Nanobody design against a nuclear transport factor 2 family protein

The target is a nuclear transport factor 2 family protein from Alphaproteobacteria, possibly a single domain of it. The site is a largely hydrophobic surface of helices, strands and loops, with a histidine and several acidic residues. All structures and outcomes here are model predictions, not experimental results.

Target sequence: MTPTQKAALDQFYAGATAQDASMIRPLLTDDFTFKAPMMNFDEPDAYVAHLVGFCGYVKDSRHIAQGNHVVHVFTLVATMPDGEKELEMCDIFTFVGDKIARQELYTDSKQFPDEQAA

Starting nanobody (VHH) sequence: QVQLQESGGGLVQPGSSLRLSCAASGFDFGKSIMAWVRQAPGKGPEWVSSILRGDSGTWYATSVKGRFSISRDNPSKTLYLQMNSLRPEDSAVYYCARGGFLALLFGLGYRGQGTQVTVSS

This is the structural model for those sequences.
Amino acid sequence: MTPTQKAALDQFYAGATAQDASMIRPLLTDDFTFKAPMMNFDEPDAYVAHLVGFCGYVKDSRHIAQGNHVVHVFTLVATMPDGEKELEMCDIFTFVGDKIARQELYTDSKQFPDEQAA
Amino acid sequence: QVQLQESGGGLVQPGSSLRLSCAASGFDFGKSIMAWVRQAPGKGPEWVSSILRGDSGTWYATSVKGRFSISRDNPSKTLYLQMNSLRPEDSAVYYCARGGFLALLFGLGYRGQGTQVTVSS
């Protein structure tokens, strides 16, 4: 992981924790895409607006990097209406130059409680 | 207990309008981020629109911008989706959902049973 890639990812997650769109949006390319199991974004401004609605932080970070790709394995501590949830996550970031062009989020959906009460 | 119940779907012709409603209970509706998500047969869930807390605004997927309008009525705890100029590709089960970024992405938030919208000639 290059120093520039590390600085970008540190700012990305710090911006998410601070709920500050101005820390995050400059890190993304204009054609940035986000992909996850239940939802995709193809508009970076919409993605950032939703991301800064996040309440929580990350811990136990590990990084594996090759070229313009960085894999971030972490525990997400999310503040939910019914308490804090700890979730094991993997992000794959694809860089174009110094900016993030793609983020792919992988996780085991069995970590998540049933979304509806029977 | 959080409950969300969608209604207002139906079978309509292309170019028609529909208004979806979502009745909410069991949480502080006015302080919650609310969204509409849809799922067509054989496809994964697709985010349609969100309405953020306070005056932070409304957001729309590219495929529905200019045709759909999200709104909320906090006293009645009701979320709405006005769908105009409907196209066959809008056919899906529409779900109302509560929660921030992660709740929407992973279904950590609560969603209702959905309402079917079918647009066919």
């Amino acid at each position: 992981m290059t120093p520039t890639q590390k600085a970008a990812l540190d700012q990305f997650y710090a911006g998410a924790t601070a709920q500050d769109a101005s820390m995050i949006r400059p890190l993304l390319t204009d054609d940035f895409t986000f992909k996850a199991p239940m939802m995709n974004f193809d508009e970076p401004d919409a993605y950032v607006a939703h991301l800064v609605g996040f309440c929580g932080y990350v811990k136990d970070s590990r990084h594996i990097a090759q070229g313009n790709h960085v894999v971030h394995v972490f525990t997400l501590v999310a503040t939910m209406p019914d308490g804090e949830k700890e979730l094991e996550m993997c992000d794959i970031f694809t860089f174009v130059g110094d900016k993030i062009a793609r983020q792919e989020l992988y996780t085991d959906s069995k970590q998540f409680p049933d979304e509806q009460a029977a | 207990q959080v409950q969300l119940q969608e209604s207002g779907g139906g079978l309509v012709q292309p170019g028609s309008s529909l208004r979806l409603s979502c009745a909410a209970s069991g949480f502080d509706f006015g302080k919650s981020i609310m969204a509409w998500v849809r799922q067509a047969p054989g496809k994964g869930p697709e985010w349609v629109s969100s309405i953020l807390r306070g005056d932070s605004g409304t957001w729309y997927a590219t495929s529905v911008k200019g045709r759909f309008s999200i709104s909320r009525d906090n006293p009645s705890k009701t979320l709405y989706l006005q769908m105009n100029s409907l196209r066959p590709e809008d056919s899906a089960v529409y779900y109302c959902a509560r929660g921030g970024f992660l709740a929407l992405l992973f279904g950590l938030g609560y969603r209702g049973q959905g309402t079917q919208v079918t647009v066919s000639s």

Numbering is sequential along each chain. At the start, the binder's CDR3 lays Phe101, Leu102, Leu104, Leu105 and Phe106 against mostly nonpolar target residues. Binder Trp47 and Trp59 cover the area around target Ala46, binder Pro45 touches target Met38, and binder Ser50 hydrogen-bonds to target His50. Each round is compared with the parent, the best design so far.

Round 1 tries L104D+F106L in CDR3. Leu104 rests on target Met39, and Phe106 on target Pro37, Met89, Leu105, Thr107 and Phe112. Applied to the parent, the pair is predicted to disfavor binding. No reliable pose emerges. Lost hydrophobic contact may be the cause, but neither change can be blamed alone.

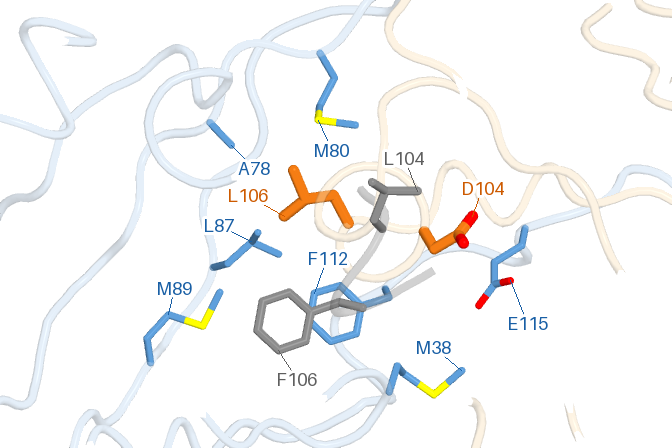
L104D+F106L laid onto the parent's pose, with old side chains gray, new ones orange, and target residues including Met38, Met89 and Phe112 blue. Throughout, dashed lines are the polar contacts of just the one model drawn; some don't hold up in repeat predictions, and the text doesn't count them.

Round 2 tries L102Y+G107R+G109K in CDR3. Leu102 contacts target Phe54 and Leu76, while Gly107 and Gly109 graze target Met38 and Glu115, respectively. These changes, when placed in the parent, unfavorably shift predicted binding. The binder cannot be placed with confidence, perhaps because the larger side chains crowd the loop.

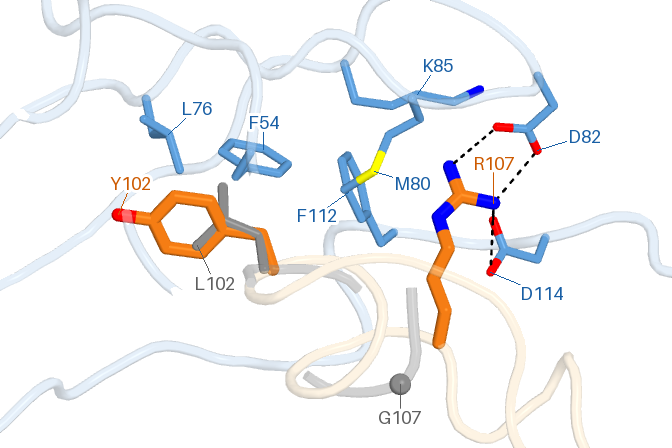
L102Y and G107R, with target residues including Phe54, Leu76 and Phe112.

Round 3 tries F101L, where the CDR3 ring lies against target Tyr47, His50, Leu51 and Phe54. When it comes to this change, predicted binding stays about where it was, and the parent is kept. Leucine touches target Phe41, Tyr47, His50 and Leu51 and makes a backbone hydrogen bond with His50. Binder Leu105 loses its backbone bond to target Met38, so gains and losses may cancel.

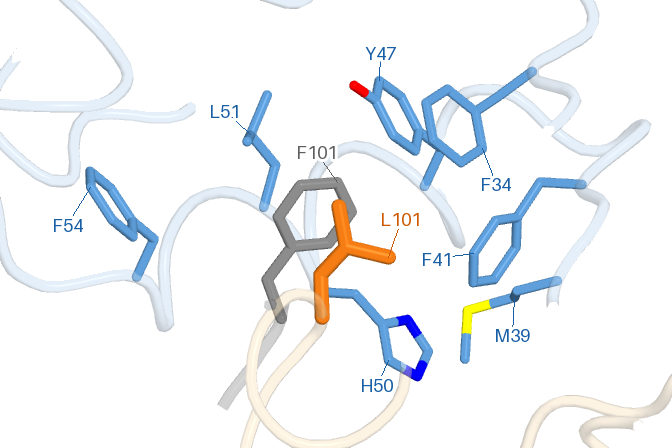
F101L among target residues including Phe41, Tyr47, His50 and Leu51.

Round 4 tries S50G in CDR2, where the serine touches and hydrogen-bonds to target His50. Applied to the parent, it is predicted to strongly disfavor binding. No dependable pose remains. The hydrogen bond probably anchors the binder, although glycine could also loosen the local backbone.

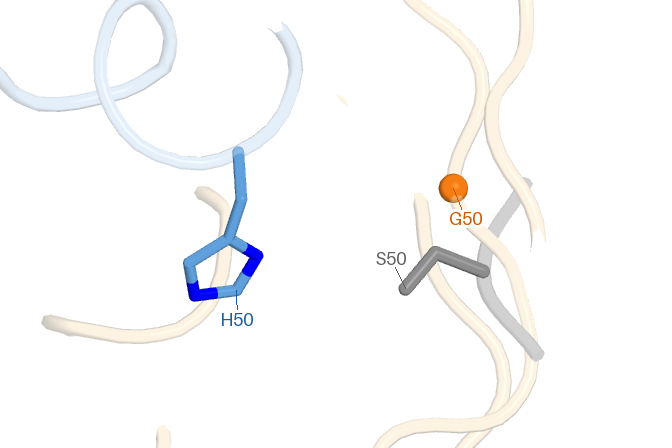
S50G beside target His50.

Round 5 tries F101T+G109E. Phe101 sits against target Tyr47, His50, Leu51 and Phe54, and Gly109 brushes target Glu115. The pair, when placed in the parent, shifts modelled binding unfavorably. The pose is uncertain. Threonine may be too small and polar for the aromatic patch, or the new glutamate may repel target Glu115.

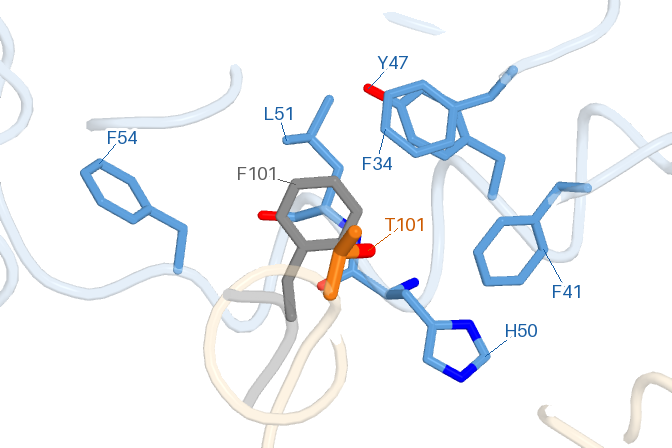
F101T with target residues including Tyr47, His50, Leu51 and Phe54.

Round 6 tries L108F, at a CDR3 leucine that leans on target Phe112. With this change, computed binding stays about level, and the parent stands. The ring meets target Pro113 instead, and binder Leu102 trades target Leu76 for Met80. The extra bulk seems to rearrange contacts without improving them.

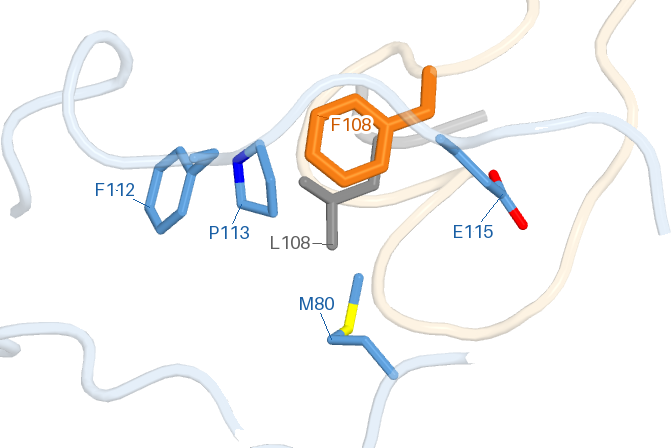
L108F near target Phe112 and Pro113, with the parent laid onto the new pose.

Round 7 tries Y110K, replacing a CDR3 tyrosine that lies against target Glu115. Applied to the parent, it is predicted to be about binding-neutral and is not kept. Lysine could in principle pair with that glutamate, but it finds no lasting target contact. The tyrosine's contact therefore looks dispensable.

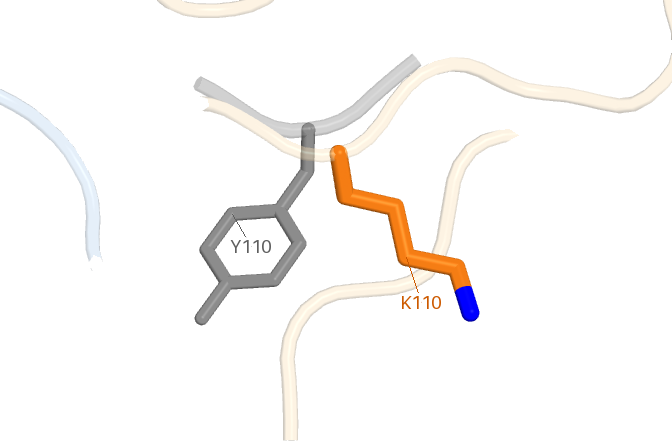
Y110K with the parent laid onto the new pose and no target residue close enough to draw.

Round 8 tries R98F at the base of CDR3, where arginine has no stable target contact. This change, when placed in the parent, leaves predicted binding roughly where it was and is dropped. Phenylalanine reaches target Pro81, a contact apparently too peripheral to matter.

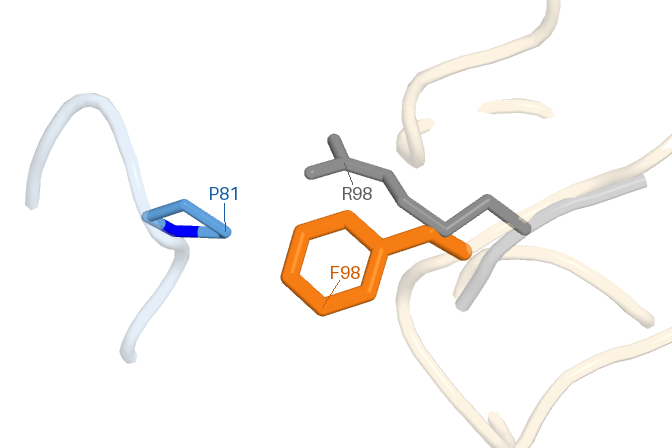
R98F beside target Pro81.

Round 9 tries L104G, at the leucine resting on target Met39. Here, predicted binding gets worse. The variant has no reliable pose. Glycine offers no side chain and adds flexibility, either of which could unsettle CDR3.

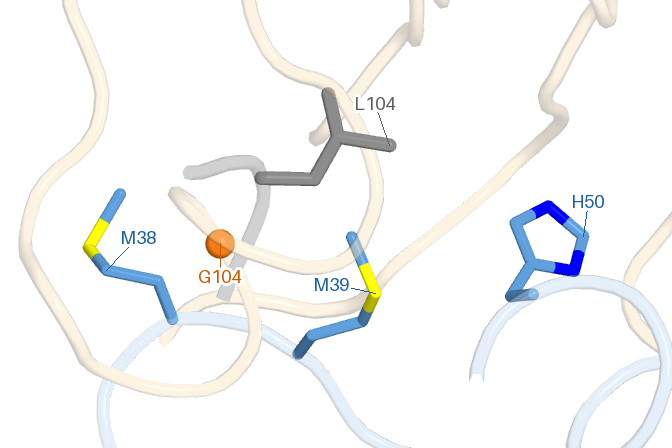
L104G with target Met38, Met39 and His50.

Round 10 tries F101L+L104D+F106L+L108M. Phe101 contacts the patch around target Leu51, Leu104 touches target Met39, Phe106 spans target residues including Met89 and Phe112, and Leu108 shares Phe112. Applied to the parent, the set is predicted to favor binding, and the variant becomes the parent.

The pose shifts. Asp104 touches target Met39 and hydrogen-bonds to target His50, a good partner for a carboxylate. Leu101 bonds to that histidine backbone to backbone and touches target Leu51 and Phe54. Leu106 meets target Phe112 and Pro113, Met108 has no regular partner, and framework Val37 gains target Met39. Since L104D+F106L fares worse in round 1, its effect appears to depend on the accompanying changes.

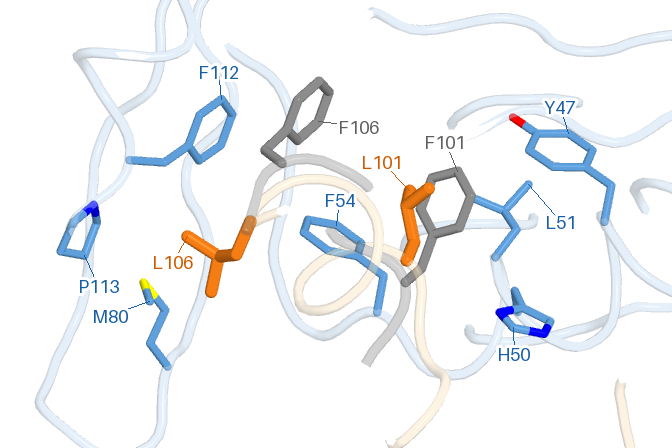
F101L and F106L with target residues including His50, Leu51, Phe54 and Phe112.

Round 11 tries G109A, at a glycine that skims target Glu115 and Gln116. The change, when placed in the new parent, shifts predicted binding very unfavorably. No trustworthy pose is found. Such light contacts do not explain the loss, though this version of the loop may need glycine's backbone freedom.

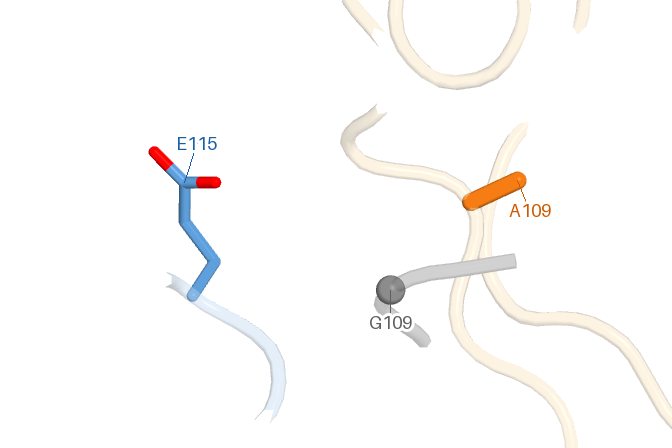
G109A beside target Glu115.

Round 12 tries I33N+S50G+G109Y. Ile33 in CDR1 lies against target His50, Ser50 hydrogen-bonds to it, and Gly109 skims target Glu115 and Gln116. When it comes to this set, modelled binding gets far worse. The pose is unresolved. Removing partners of His50 is a plausible cause, in line with round 4, but the bulky Tyr109 may contribute.

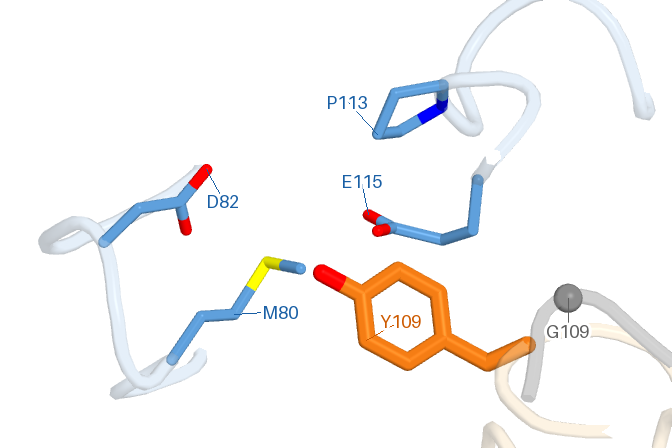
G109Y laid onto the parent's pose, with target Met80, Asp82, Pro113 and Glu115.

Round 13 tries M108P, at a methionine with no persistent target contact. Applied to the parent, it is predicted to strongly disfavor binding. The binder has no dependable placement. Lost contacts cannot account for this, so proline may be restricting the backbone in a way this particular loop sequence cannot absorb.

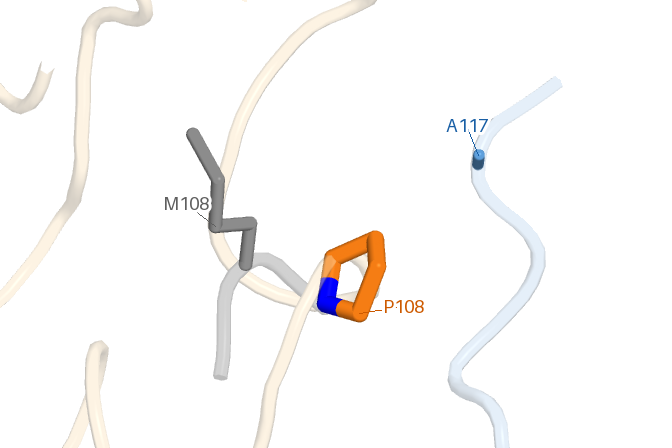
M108P laid onto the parent's pose, near target Ala117.

Round 14 tries I33L, at the CDR1 residue lying against target His50. This change, when placed in the parent, favorably shifts predicted binding and is carried forward. Leucine touches the same histidine, so the contacts leave the gain unexplained. Its different branching may fit the ring better.

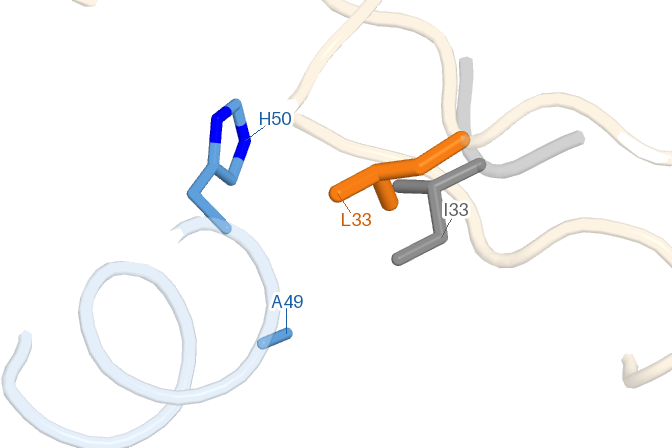
I33L with target Ala49 and His50.

Round 15 tries D28T+L52S+A103E+L106P. Asp28 in CDR1 and Ala103 in CDR3 have no stable target contact, Leu52 in CDR2 grazes target Ala49, and Leu106 rests on target Phe112. With these changes, predicted binding stays about where it was, and the parent is retained. In a shifted pose, Pro106 meets target Met38, Glu103 brushes target Thr79 and Met80, and Leu102 gains target Phe54. Asp104 loses its bond to target His50, which may offset the new packing.

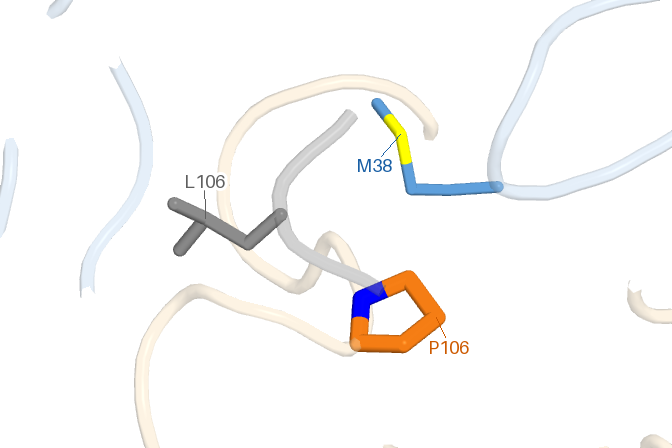
L106P beside target Met38, with the parent laid onto the new pose.

Round 16 tries A103D+M108P+G109A in CDR3. Met108 now grazes target Gln116, while Ala103 and Gly109 have no lasting target contact. Applied to the parent, the set is predicted to favor binding and is adopted. Pro108 settles on target Met38 and Ala109 on target Gln116, while Asp103 has no regular partner. M108P and G109A are each strongly unfavorable alone in the previous parent. Together they may support a different loop shape, though Asp103 or the inherited Leu33 could also be responsible.

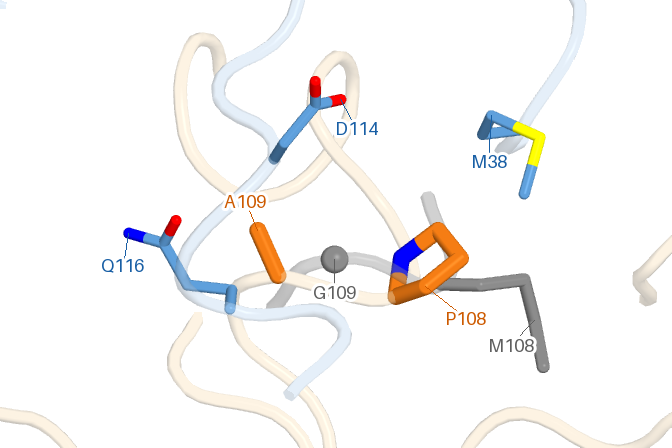
M108P and G109A with target Met38, Asp114 and Gln116.

Round 17 tries G57E+P108E. Gly57 in CDR2 has no stable target contact, and Pro108 rests on target Met38. When it comes to this pair, predicted binding gets better, and the variant becomes the parent. Glu57 finds no consistent partner and Glu108 only brushes Met38. The contacts do not explain the gain, but they suggest the proline's packing is not essential.

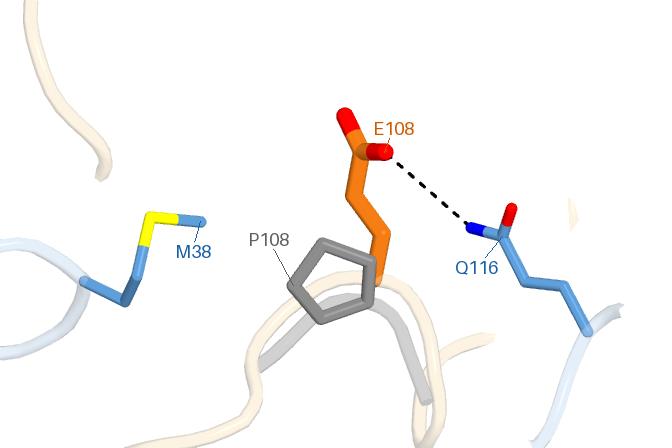
P108E with target Met38 and Gln116.

Round 18 tries L33Y+G100Y. Leu33 lies against target Ala49 and His50, and Gly100 in CDR3 just reaches that histidine. The pair, when placed in the parent, shifts computed binding very unfavorably. No reliable pose results. The added rings probably crowd the space around His50, though neither is tested alone.

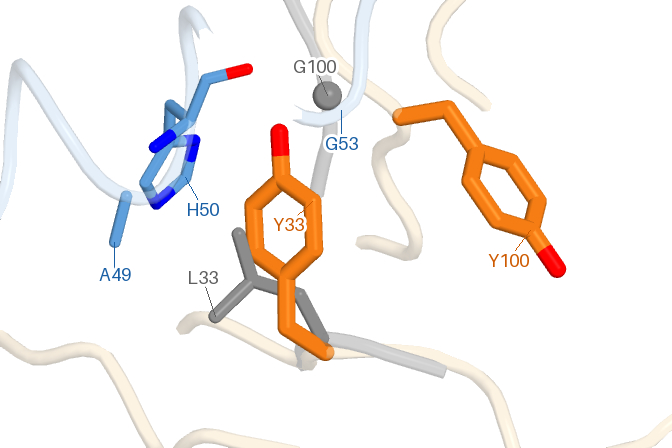
L33Y+G100Y laid onto the parent's pose, with target Ala49, His50 and Gly53.

The best design comes from round 17 and differs from the start by I33L+G57E+F101L+A103D+L104D+F106L+L108E+G109A. It is predicted to bind far better than the start, with a confidently modelled interface.

Final sequence: QVQLQESGGGLVQPGSSLRLSCAASGFDFGKSLMAWVRQAPGKGPEWVSSILRGDSETWYATSVKGRFSISRDNPSKTLYLQMNSLRPEDSAVYYCARGGLLDDLLGEAYRGQGTQVTVSS

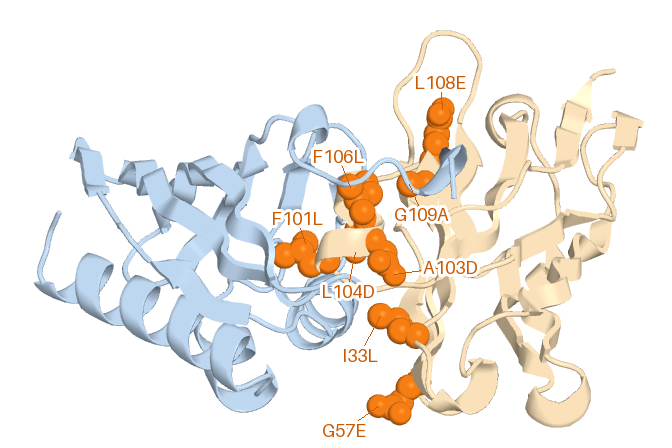
The whole final complex, with the target pale blue, the binder pale orange, and side chains that differ from the start as orange spheres.

The predictions favor a binder that surrounds target His50. Binder Ser50 and Asp104 supply short, hydrogen-bonding side chains, Leu101 adds a backbone bond while touching target Leu51, and Leu33 provides a medium-sized aliphatic surface. Hydrophobic residues carry most of the remaining interface: binder Leu102 on target Phe54 and Ala78, binder Leu105 on the target's own Leu105, and binder Leu106 on target Phe112. Binder Val37, Pro45, Trp47 and Trp59 cover target residues from Met38 to Ala49, while binder Thr62 and Arg111 hydrogen-bond to target Asp42 and the Met38 backbone, respectively, though no round varies these positions.

The predictions disfavor glycine at binder positions 50 and 104, and combinations that put tyrosines at 33 and 100 or threonine at 101. Added aromatic bulk at 98 or 108 brings no computed benefit. Positions 108 and 109 are best chosen together with the rest of the binder, because a side chain that harms predicted binding alone can belong to a favorable combination.